Engineer: What surface of the target does the binder cover?

Analyst: A stretch of helix and the neighbouring strands of an AsnC/Lrp ligand binding domain-containing transcription regulator from the Asgard group. Every structure and effect discussed here is predicted, and none comes from measurement.

Engineer: The target sequence is: MIKGLMVIKAEAGRWKAVVEELRKLKKIKSISTLAGIYDLLVEIQVNEMEELNEIMLEKIDRIEGIINTNTFIVLKDYK

The starting binder, a nanobody, is: QVQLQESGGGLVQAGGSLRLSCAASGNPSSILYLGWYRQAPGKEREFVAAILINHTTYYADSVKGRFTISRDNAKNTVYLQMNSLKPEDTAVYYCASHFTAYWGQGTQVTVSS

Structure prediction before any mutation:
């Protein structure tokens, strides 16, 4: 199990449309709106690294209204 | 900023081997993830292999058993050993760090029949 966290900066007025496109992707575990320098936080969970890269490079990259993203691979969770 | 430089590409006959290197410089105090990607003409860039700082490795199904990724943390260098090369492996090979935030310039691998 590979967990990715992605922060997204959306164009002004476009965050709702971006959320609608993100909701079409089955491997997204959660989408949160943020009060900060990024607009959205996305949690992605996949079984294979190849699948994570497919989602990033082919699917999310094609969504209109995204200014930029940063993705993080979770190495370990601490309780 | 991290700077990535690939090397080791070239022309090789099918069934042959190549070893690619990705050297990290600039401010590479910790490279937690380094991945190899490739792009054939007219196709999208695709995942090949990745290695984490704890030496956990991942491979695309198309290269499992033929390619081996390894790292030398003292040199901030990651290697991709490519064996049993096929014409379908022909592509520009890129390394990326901080997941896909930083990219090298790429090295050409051409596999002829």
């Amino acid at each position: 199990m590979i967990k990715g966290l992605m922060v997204i900066k959306a164009e002004a007025g476009r965050w709702k449309a971006v959320v609608e496109e993100l909701r079409k992707l089955k491997k997204i575990k959660s989408i949160s709106t943020l009060a900060g320098i990024y607009d959205l936080l996305v949690e992605i969970q996949v079984n294979e690294m190849e699948e994570l890269n497919e989602i990033m490079l082919e699917k999310i990259d094609r969504i209109e209204g995204i200014i930029n993203t940063n993705t993080f691979i979770v190495l370990k969770d601490y309780k | 900023q991290v700077q990535l430089q690939e090397s080791g590409g070239g022309l090789v006959q099918a069934g042959g081997s190549l070893r690619l290197s990705c050297a990290a410089s600039g401010n590479p105090s910790s490279i937690l993830y380094l991945g190899w990607y490739r792009q054939a003409p007219g196709k999208e860039r695709e995942f090949v292999a990745a290695i984490l700082i704890n030496h956990t490795t991942y491979y695309a199904d198309s290269v499992k058993g033929r390619f081996t990724i390894s790292r030398d943390n003292a040199k901030n260098t990651v290697y991709l050993q490519m064996n049993s090369l096929k014409p379908e492996d022909t592509a520009v090979y890129y390394c990326a760090s901080h997941f896909t935030a930083y990219w090298g310039q790429g090295t050409q691998v051409t596999v002829s029949s």

Numbering is sequential along each chain, with no antibody scheme. Does L34I, in the binder's CDR1, improve complementarity at the interface?

Analyst: The starting design has no reliable pose, so Leu34 has no contacts to describe. No, predicted binding is about unchanged. The Ile34 variant cannot be placed either, and the starting design remains the baseline.

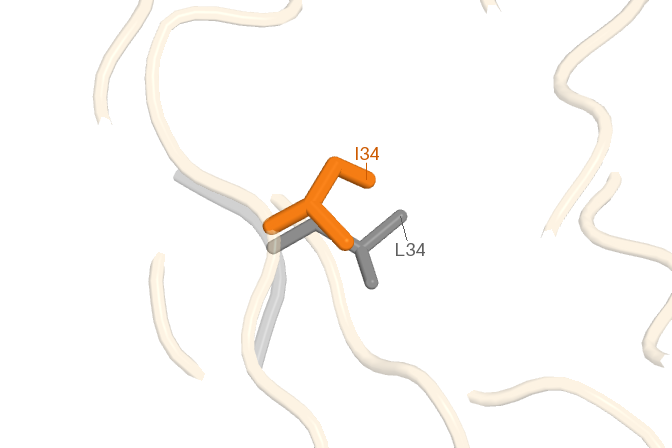
L34I is shown with the old side chain gray and the new one orange, while target residues, blue in close-ups, are too distant to appear. Dashes in these pictures mark polar contacts in a single prediction; the text counts only contacts that most of the models share.

Engineer: Does Y58F, in CDR2, improve binding to the target?

Analyst: Tyr58 likewise has no assignable partners. No, predicted binding gets worse, and tyrosine stays. Phenylalanine lacks only the hydroxyl, but with neither design placed confidently, contacts cannot explain the loss.

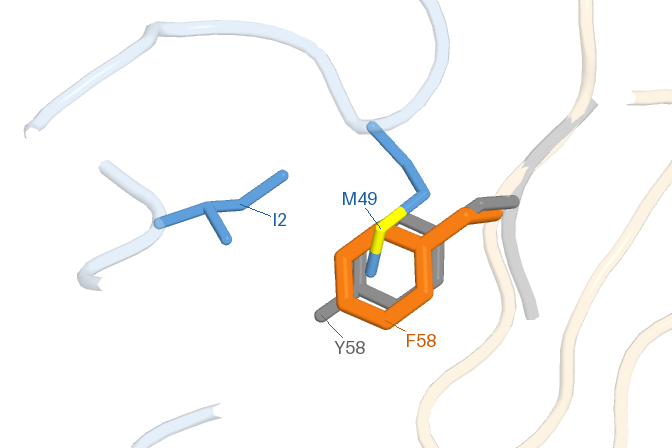
Y58F is shown with target Ile2 and Met49.

Engineer: Assess whether L32M/H98N damages binding.

Analyst: Leu32 is in CDR1 and His98 in CDR3, both without dependable contacts. It doesn't; predicted binding improves, and this becomes the baseline. A defined pose emerges, with binder Asn98 hydrogen bonding to target Asn70 and binder Met32 grazing target Leu75. Pairing two amides is plausibly helpful, but neither substitution is tested alone.

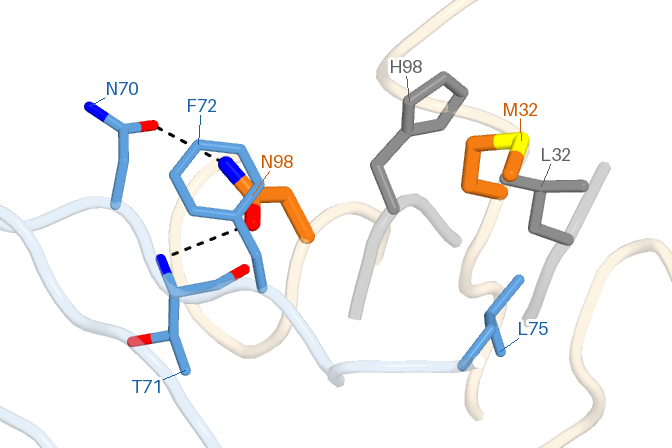
L32M/H98N is shown with target Asn70, Thr71, Phe72 and Leu75.

Engineer: Does the F99L variant still hold onto the target as well as before?

Analyst: Phe99, in CDR3, rests against target Met49, Leu52, Asn53, Met56, Thr71 and Ile73. No, it is predicted to hold on less well, so Phe99 stays. The pose becomes uncertain. In this baseline, leucine may be too small to span that largely hydrophobic patch between helix and strand.

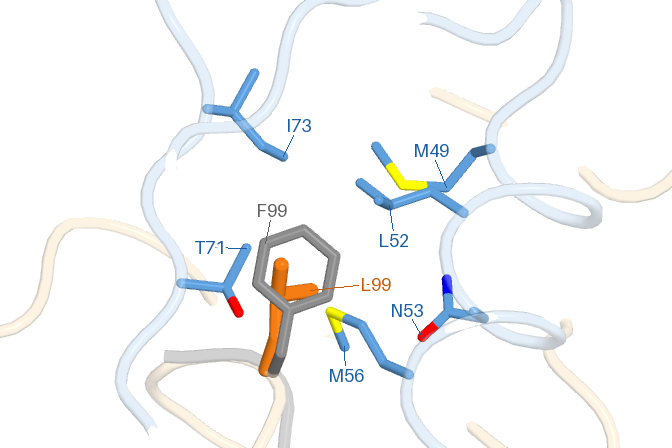
F99L is shown with target Met49, Leu52, Asn53, Met56, Thr71 and Ile73.

Engineer: Does M32N improve the fit at the interface?

Analyst: Binder Met32 only brushes target Leu75. Yes, predicted binding improves, and Asn32 is kept. It has no lasting target contact, though binder Ala60 now meets target Glu50. A polar side chain may suit a position with so little to bury against the target.

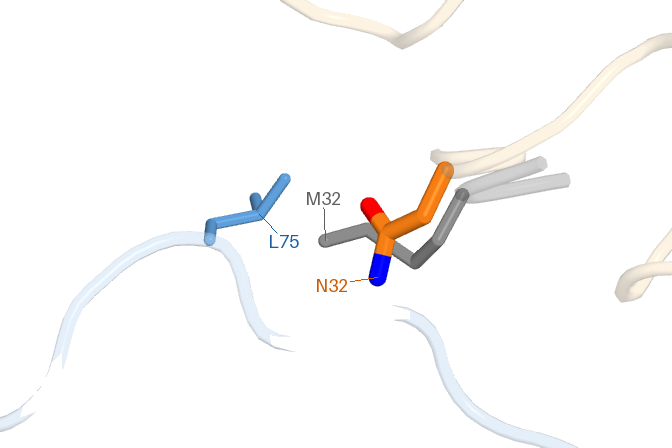
M32N is shown with target Leu75.

Engineer: Does N54D, in CDR2, improve binding?

Analyst: Asn54 has no consistent partner here. No, it makes predicted binding worse and is dropped. Binder Asp54 grazes target Leu75, and binder Ala60 leaves target Glu50. A charge beside leucine could be unfavorable, though so light a contact is thin evidence.

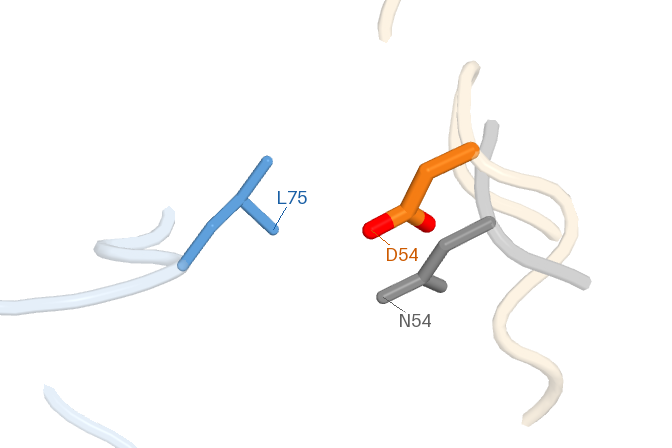
N54D is shown with target Leu75.

Engineer: Assess whether Y33K/Y58V damages binding.

Analyst: Tyr33, in CDR1, lies against target Met49, and binder Tyr58 against target Ile2 and Met49. It does; predicted binding suffers badly, and both tyrosines stay. No reliable pose remains. Removing both rings from around the methionine probably costs packing, but their shares cannot be separated.

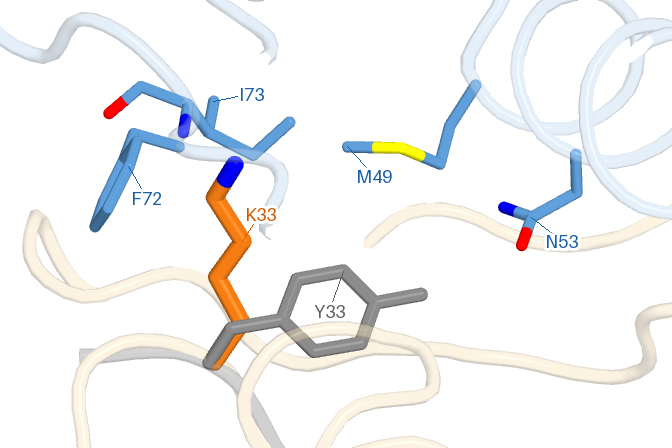
Y33K is shown laid onto the earlier design's pose, with target Met49, Asn53, Phe72 and Ile73.

Engineer: Does the F99H variant hold on as well as the baseline?

Analyst: Binder Phe99 contacts target Met49, Leu52, Met56, Thr71 and Ile73. No, its predicted hold is far weaker, and it is set aside. It cannot be placed confidently. Histidine keeps a ring, but a smaller, polar one that likely suits these greasy neighbours poorly.

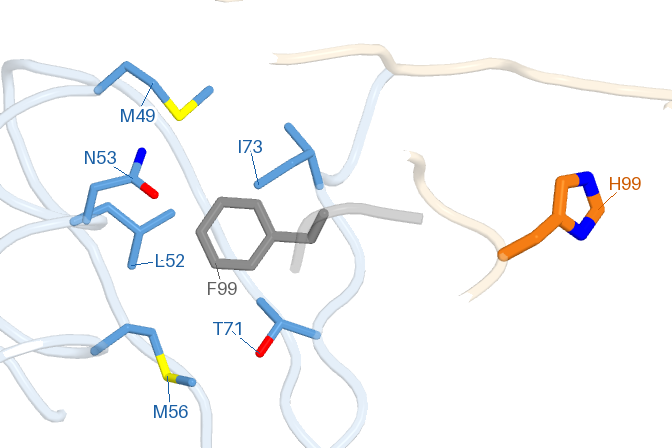
F99H is shown laid onto the earlier design's pose, with target residues including Met49, Met56 and Ile73.

Engineer: Does Y58M improve complementarity?

Analyst: Binder Tyr58 covers target Ile2 and Met49. No, predicted binding worsens sharply, so the baseline stands. The pose is no longer clear. Since phenylalanine also fares worse in the starting design, hydrophobicity alone seems insufficient, and both ring and hydroxyl may matter.

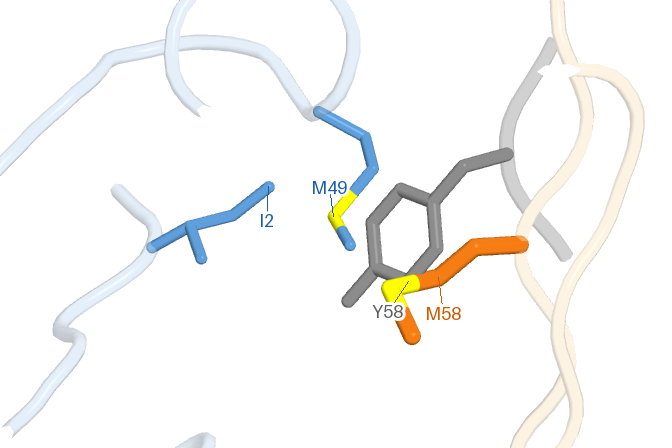
Y58M is shown with target Ile2 and Met49.

Engineer: Does F99Y improve binding?

Analyst: Binder Phe99 still occupies the patch between helix and strand. No, predicted binding is much worse, and phenylalanine stays. The variant has no dependable pose. The added hydroxyl may be crowded, or buried without a partner.

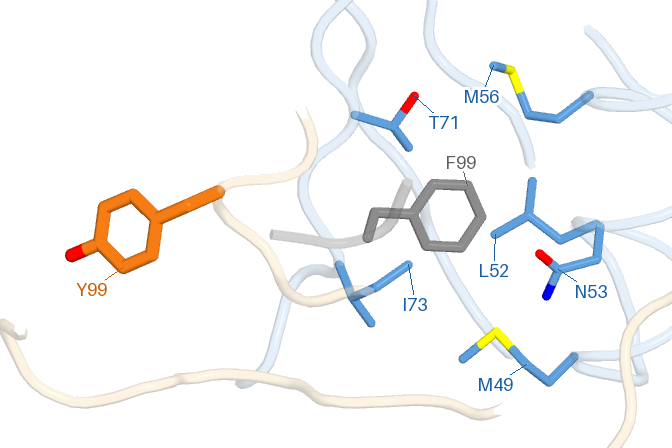
F99Y is shown laid onto the earlier design's pose, with target residues including Met49, Leu52 and Met56.

Engineer: Assess whether I53F, in CDR2, damages binding.

Analyst: Binder Ile53 makes no persistent contact with the target. It doesn't; predicted binding improves, and Phe53 joins the baseline. It makes no persistent contact either, and binder Ala60 loses its packing against target Glu50. The contacts leave this gain unexplained.

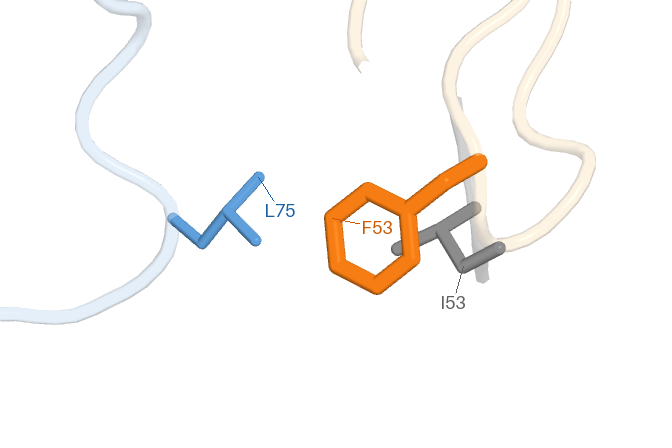
I53F is shown with target Leu75.

Engineer: Does the F99V/T100P variant still hold on as well?

Analyst: In CDR3, Phe99 fills its usual patch, while Thr100 leans on target Leu57 and hydrogen bonds to target Asp61. No, it is predicted to hold on far less well, and neither substitution is kept. Its placement is uncertain. Proline removes the hydroxyl and backbone NH and restricts the loop, while valine offers less bulk, so either could contribute.

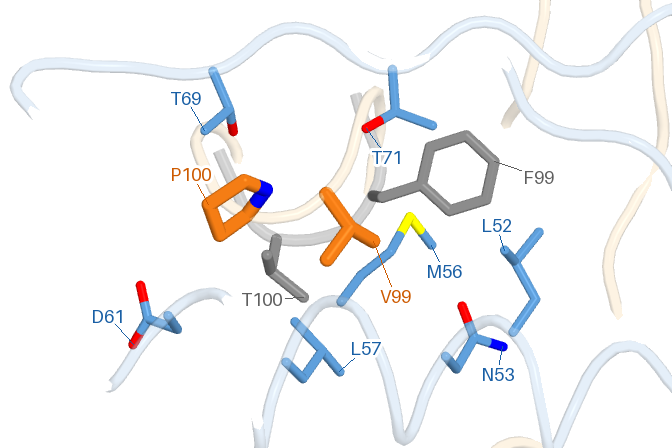
F99V/T100P is shown with target residues including Met56, Leu57, Asp61 and Thr71.

Engineer: With Phe53 in the binder, does F99Y improve the fit?

Analyst: Binder Phe99 has the same partners as before. No, predicted binding again worsens greatly, leaving the baseline unchanged. Again no clear pose forms, consistent with a hydroxyl being unwelcome in this patch.

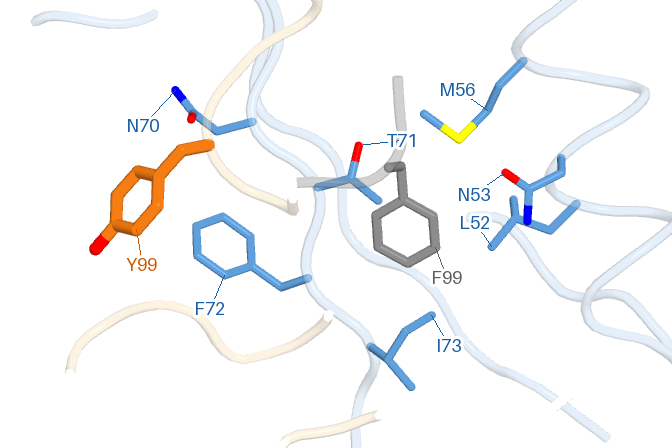
F99Y is shown laid onto the earlier design's pose, with target residues including Met56, Thr71 and Ile73.

Engineer: Does A101Q, in CDR3, improve binding?

Analyst: Ala101 only just reaches target Thr69. Yes, predicted binding improves, and Gln101 is carried forward. It packs against target Thr69 and hydrogen bonds to both its side chain and its backbone, and binder Asn98 also gains a bond to that backbone. The longer amide side chain probably reaches polar groups on the strand that alanine cannot use.

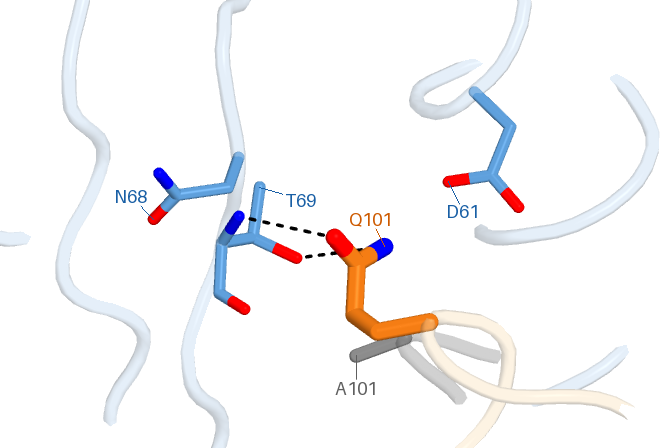
A101Q is shown with target Asp61, Asn68 and Thr69.

Engineer: Assess whether F99V damages binding.

Analyst: Binder Phe99 bridges target Met49, Leu52 and Met56 on the helix and Thr71 and Ile73 on the strand. It does; predicted binding suffers heavily, and the variant is dropped. Val99 keeps only the strand contacts. Binder Asn98 loses its bond to the target Thr69 backbone and its packing against target Asn70, and binder Thr100 loses its bond to target Asp61. In this baseline, the smaller residue seems to unsettle the surrounding loop.

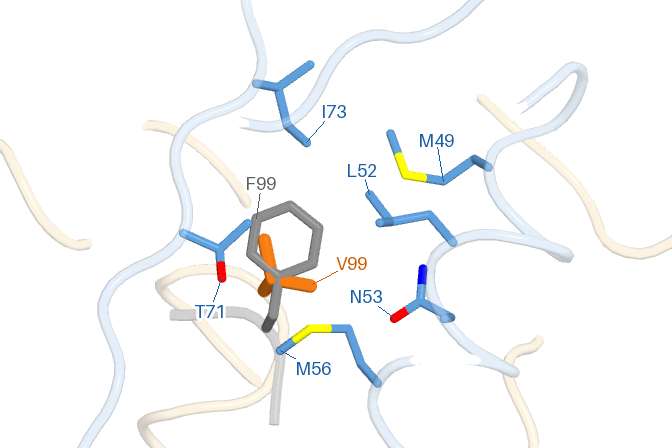
F99V is shown with target Met49, Leu52, Asn53, Met56, Thr71 and Ile73.

Engineer: Does the P28I/F99V variant hold on as well as the baseline?

Analyst: Pro28, in CDR1, has no regular target contact, and binder Phe99 bridges helix and strand as before. Yes, and it is predicted to hold even better, so both substitutions enter the baseline. Ile28 has no regular contact either, and Val99 touches only target Thr71. Binder Leu52 now packs against target Ile73, and binder Gln101 bonds to target Asn68 and rests on Asn70, while the hydrogen bonds to target Thr69 disappear.

Since F99V alone fares far worse on the same baseline, P28I makes the difference when valine is present. It may act indirectly, by changing the shape of CDR1 and how the binder sits. Its effect alongside Phe99 is unknown.

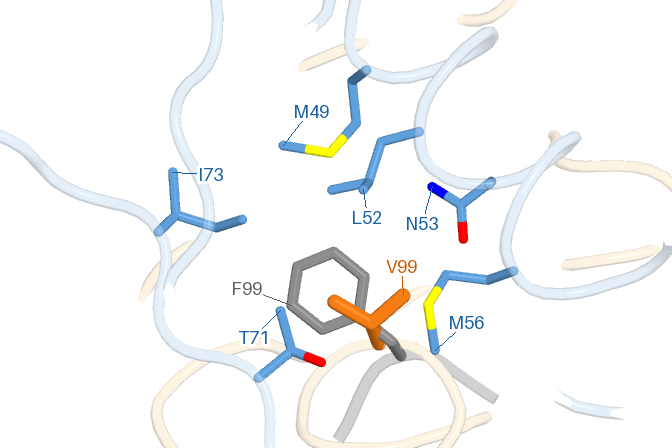
The F99V substitution of this pair is shown with target residues including Met56, Thr71 and Ile73.

Engineer: Does L52A, in CDR2, improve complementarity?

Analyst: Binder Leu52 sits against target Ile73. No, predicted binding worsens severely, and leucine stays. The variant lacks a trustworthy pose. Alanine is probably too short to maintain that hydrophobic contact.

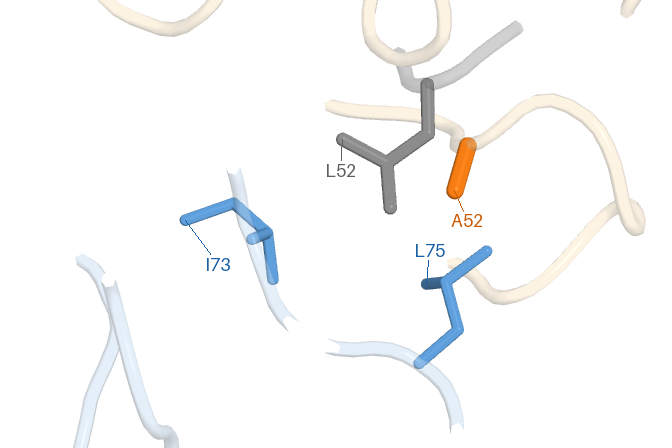
L52A is shown with target Ile73 and Leu75.

Engineer: Does Y33R/Y58H improve binding?

Analyst: Binder Tyr33 touches target Met49 and hydrogen bonds to target Asn53, while binder Tyr58 covers target Ile2 and Met49. No, it makes predicted binding far worse and is not kept. The pose becomes unreliable. As with Y33K/Y58V, a positive charge arrives and both tyrosines leave, which probably suits this nonpolar spot poorly, though neither substitution can be blamed alone.

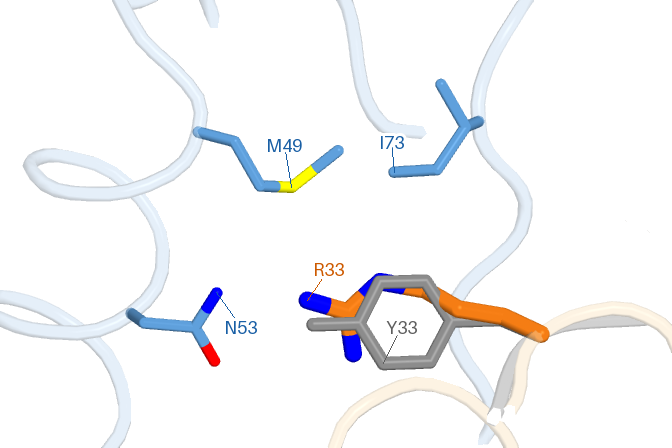
Y33R is shown laid onto the earlier design's pose, with target Met49, Asn53 and Ile73.

Engineer: Which design comes out best overall?

Analyst: The one carrying P28I/L32N/I53F/H98N/F99V/A101Q. It is predicted to bind far better than the start, with a confidently modelled interface. Its sequence is: QVQLQESGGGLVQAGGSLRLSCAASGNISSINYLGWYRQAPGKEREFVAAILFNHTTYYADSVKGRFTISRDNAKNTVYLQMNSLKPEDTAVYYCASNVTQYWGQGTQVTVSS

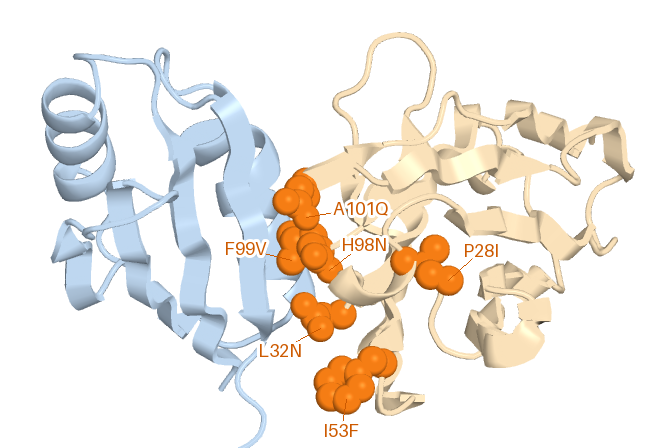
The whole final complex is shown with the target pale blue, the binder pale orange and the side chains that differ from the start as orange spheres.

Engineer: What does this target want from a binder?

Analyst: The predictions favor aromatic and aliphatic cover for its nonpolar residues. Binder Tyr33, Phe47 and Tyr58 gather around target Met49, with Tyr58 also reaching target Ile2. Binder Leu52 covers target Ile73, and binder Tyr37, Thr100 and Trp103 meet target Leu57.

They also favor neutral hydrogen bonding groups: the amides of binder Asn98 and Gln101 for target Asn70 and Asn68, binder Thr100 for target Asp61, and binder Tyr33 and Tyr37 for target Asn53. Binder Glu44 adds a salt bridge to target Arg62, though no variant probes the framework positions.

At binder position 99, they favor a nonpolar side chain matched to the rest of the design: phenylalanine with Pro28, or valine when Ile28 accompanies it. Positions without stable contacts, such as binder 28, 32 and 53, can therefore matter too. The predictions argue against polar rings at binder 99, aspartate at 54, trimming binder Leu52 to alanine, and replacing Tyr58, whether alone or together with Tyr33.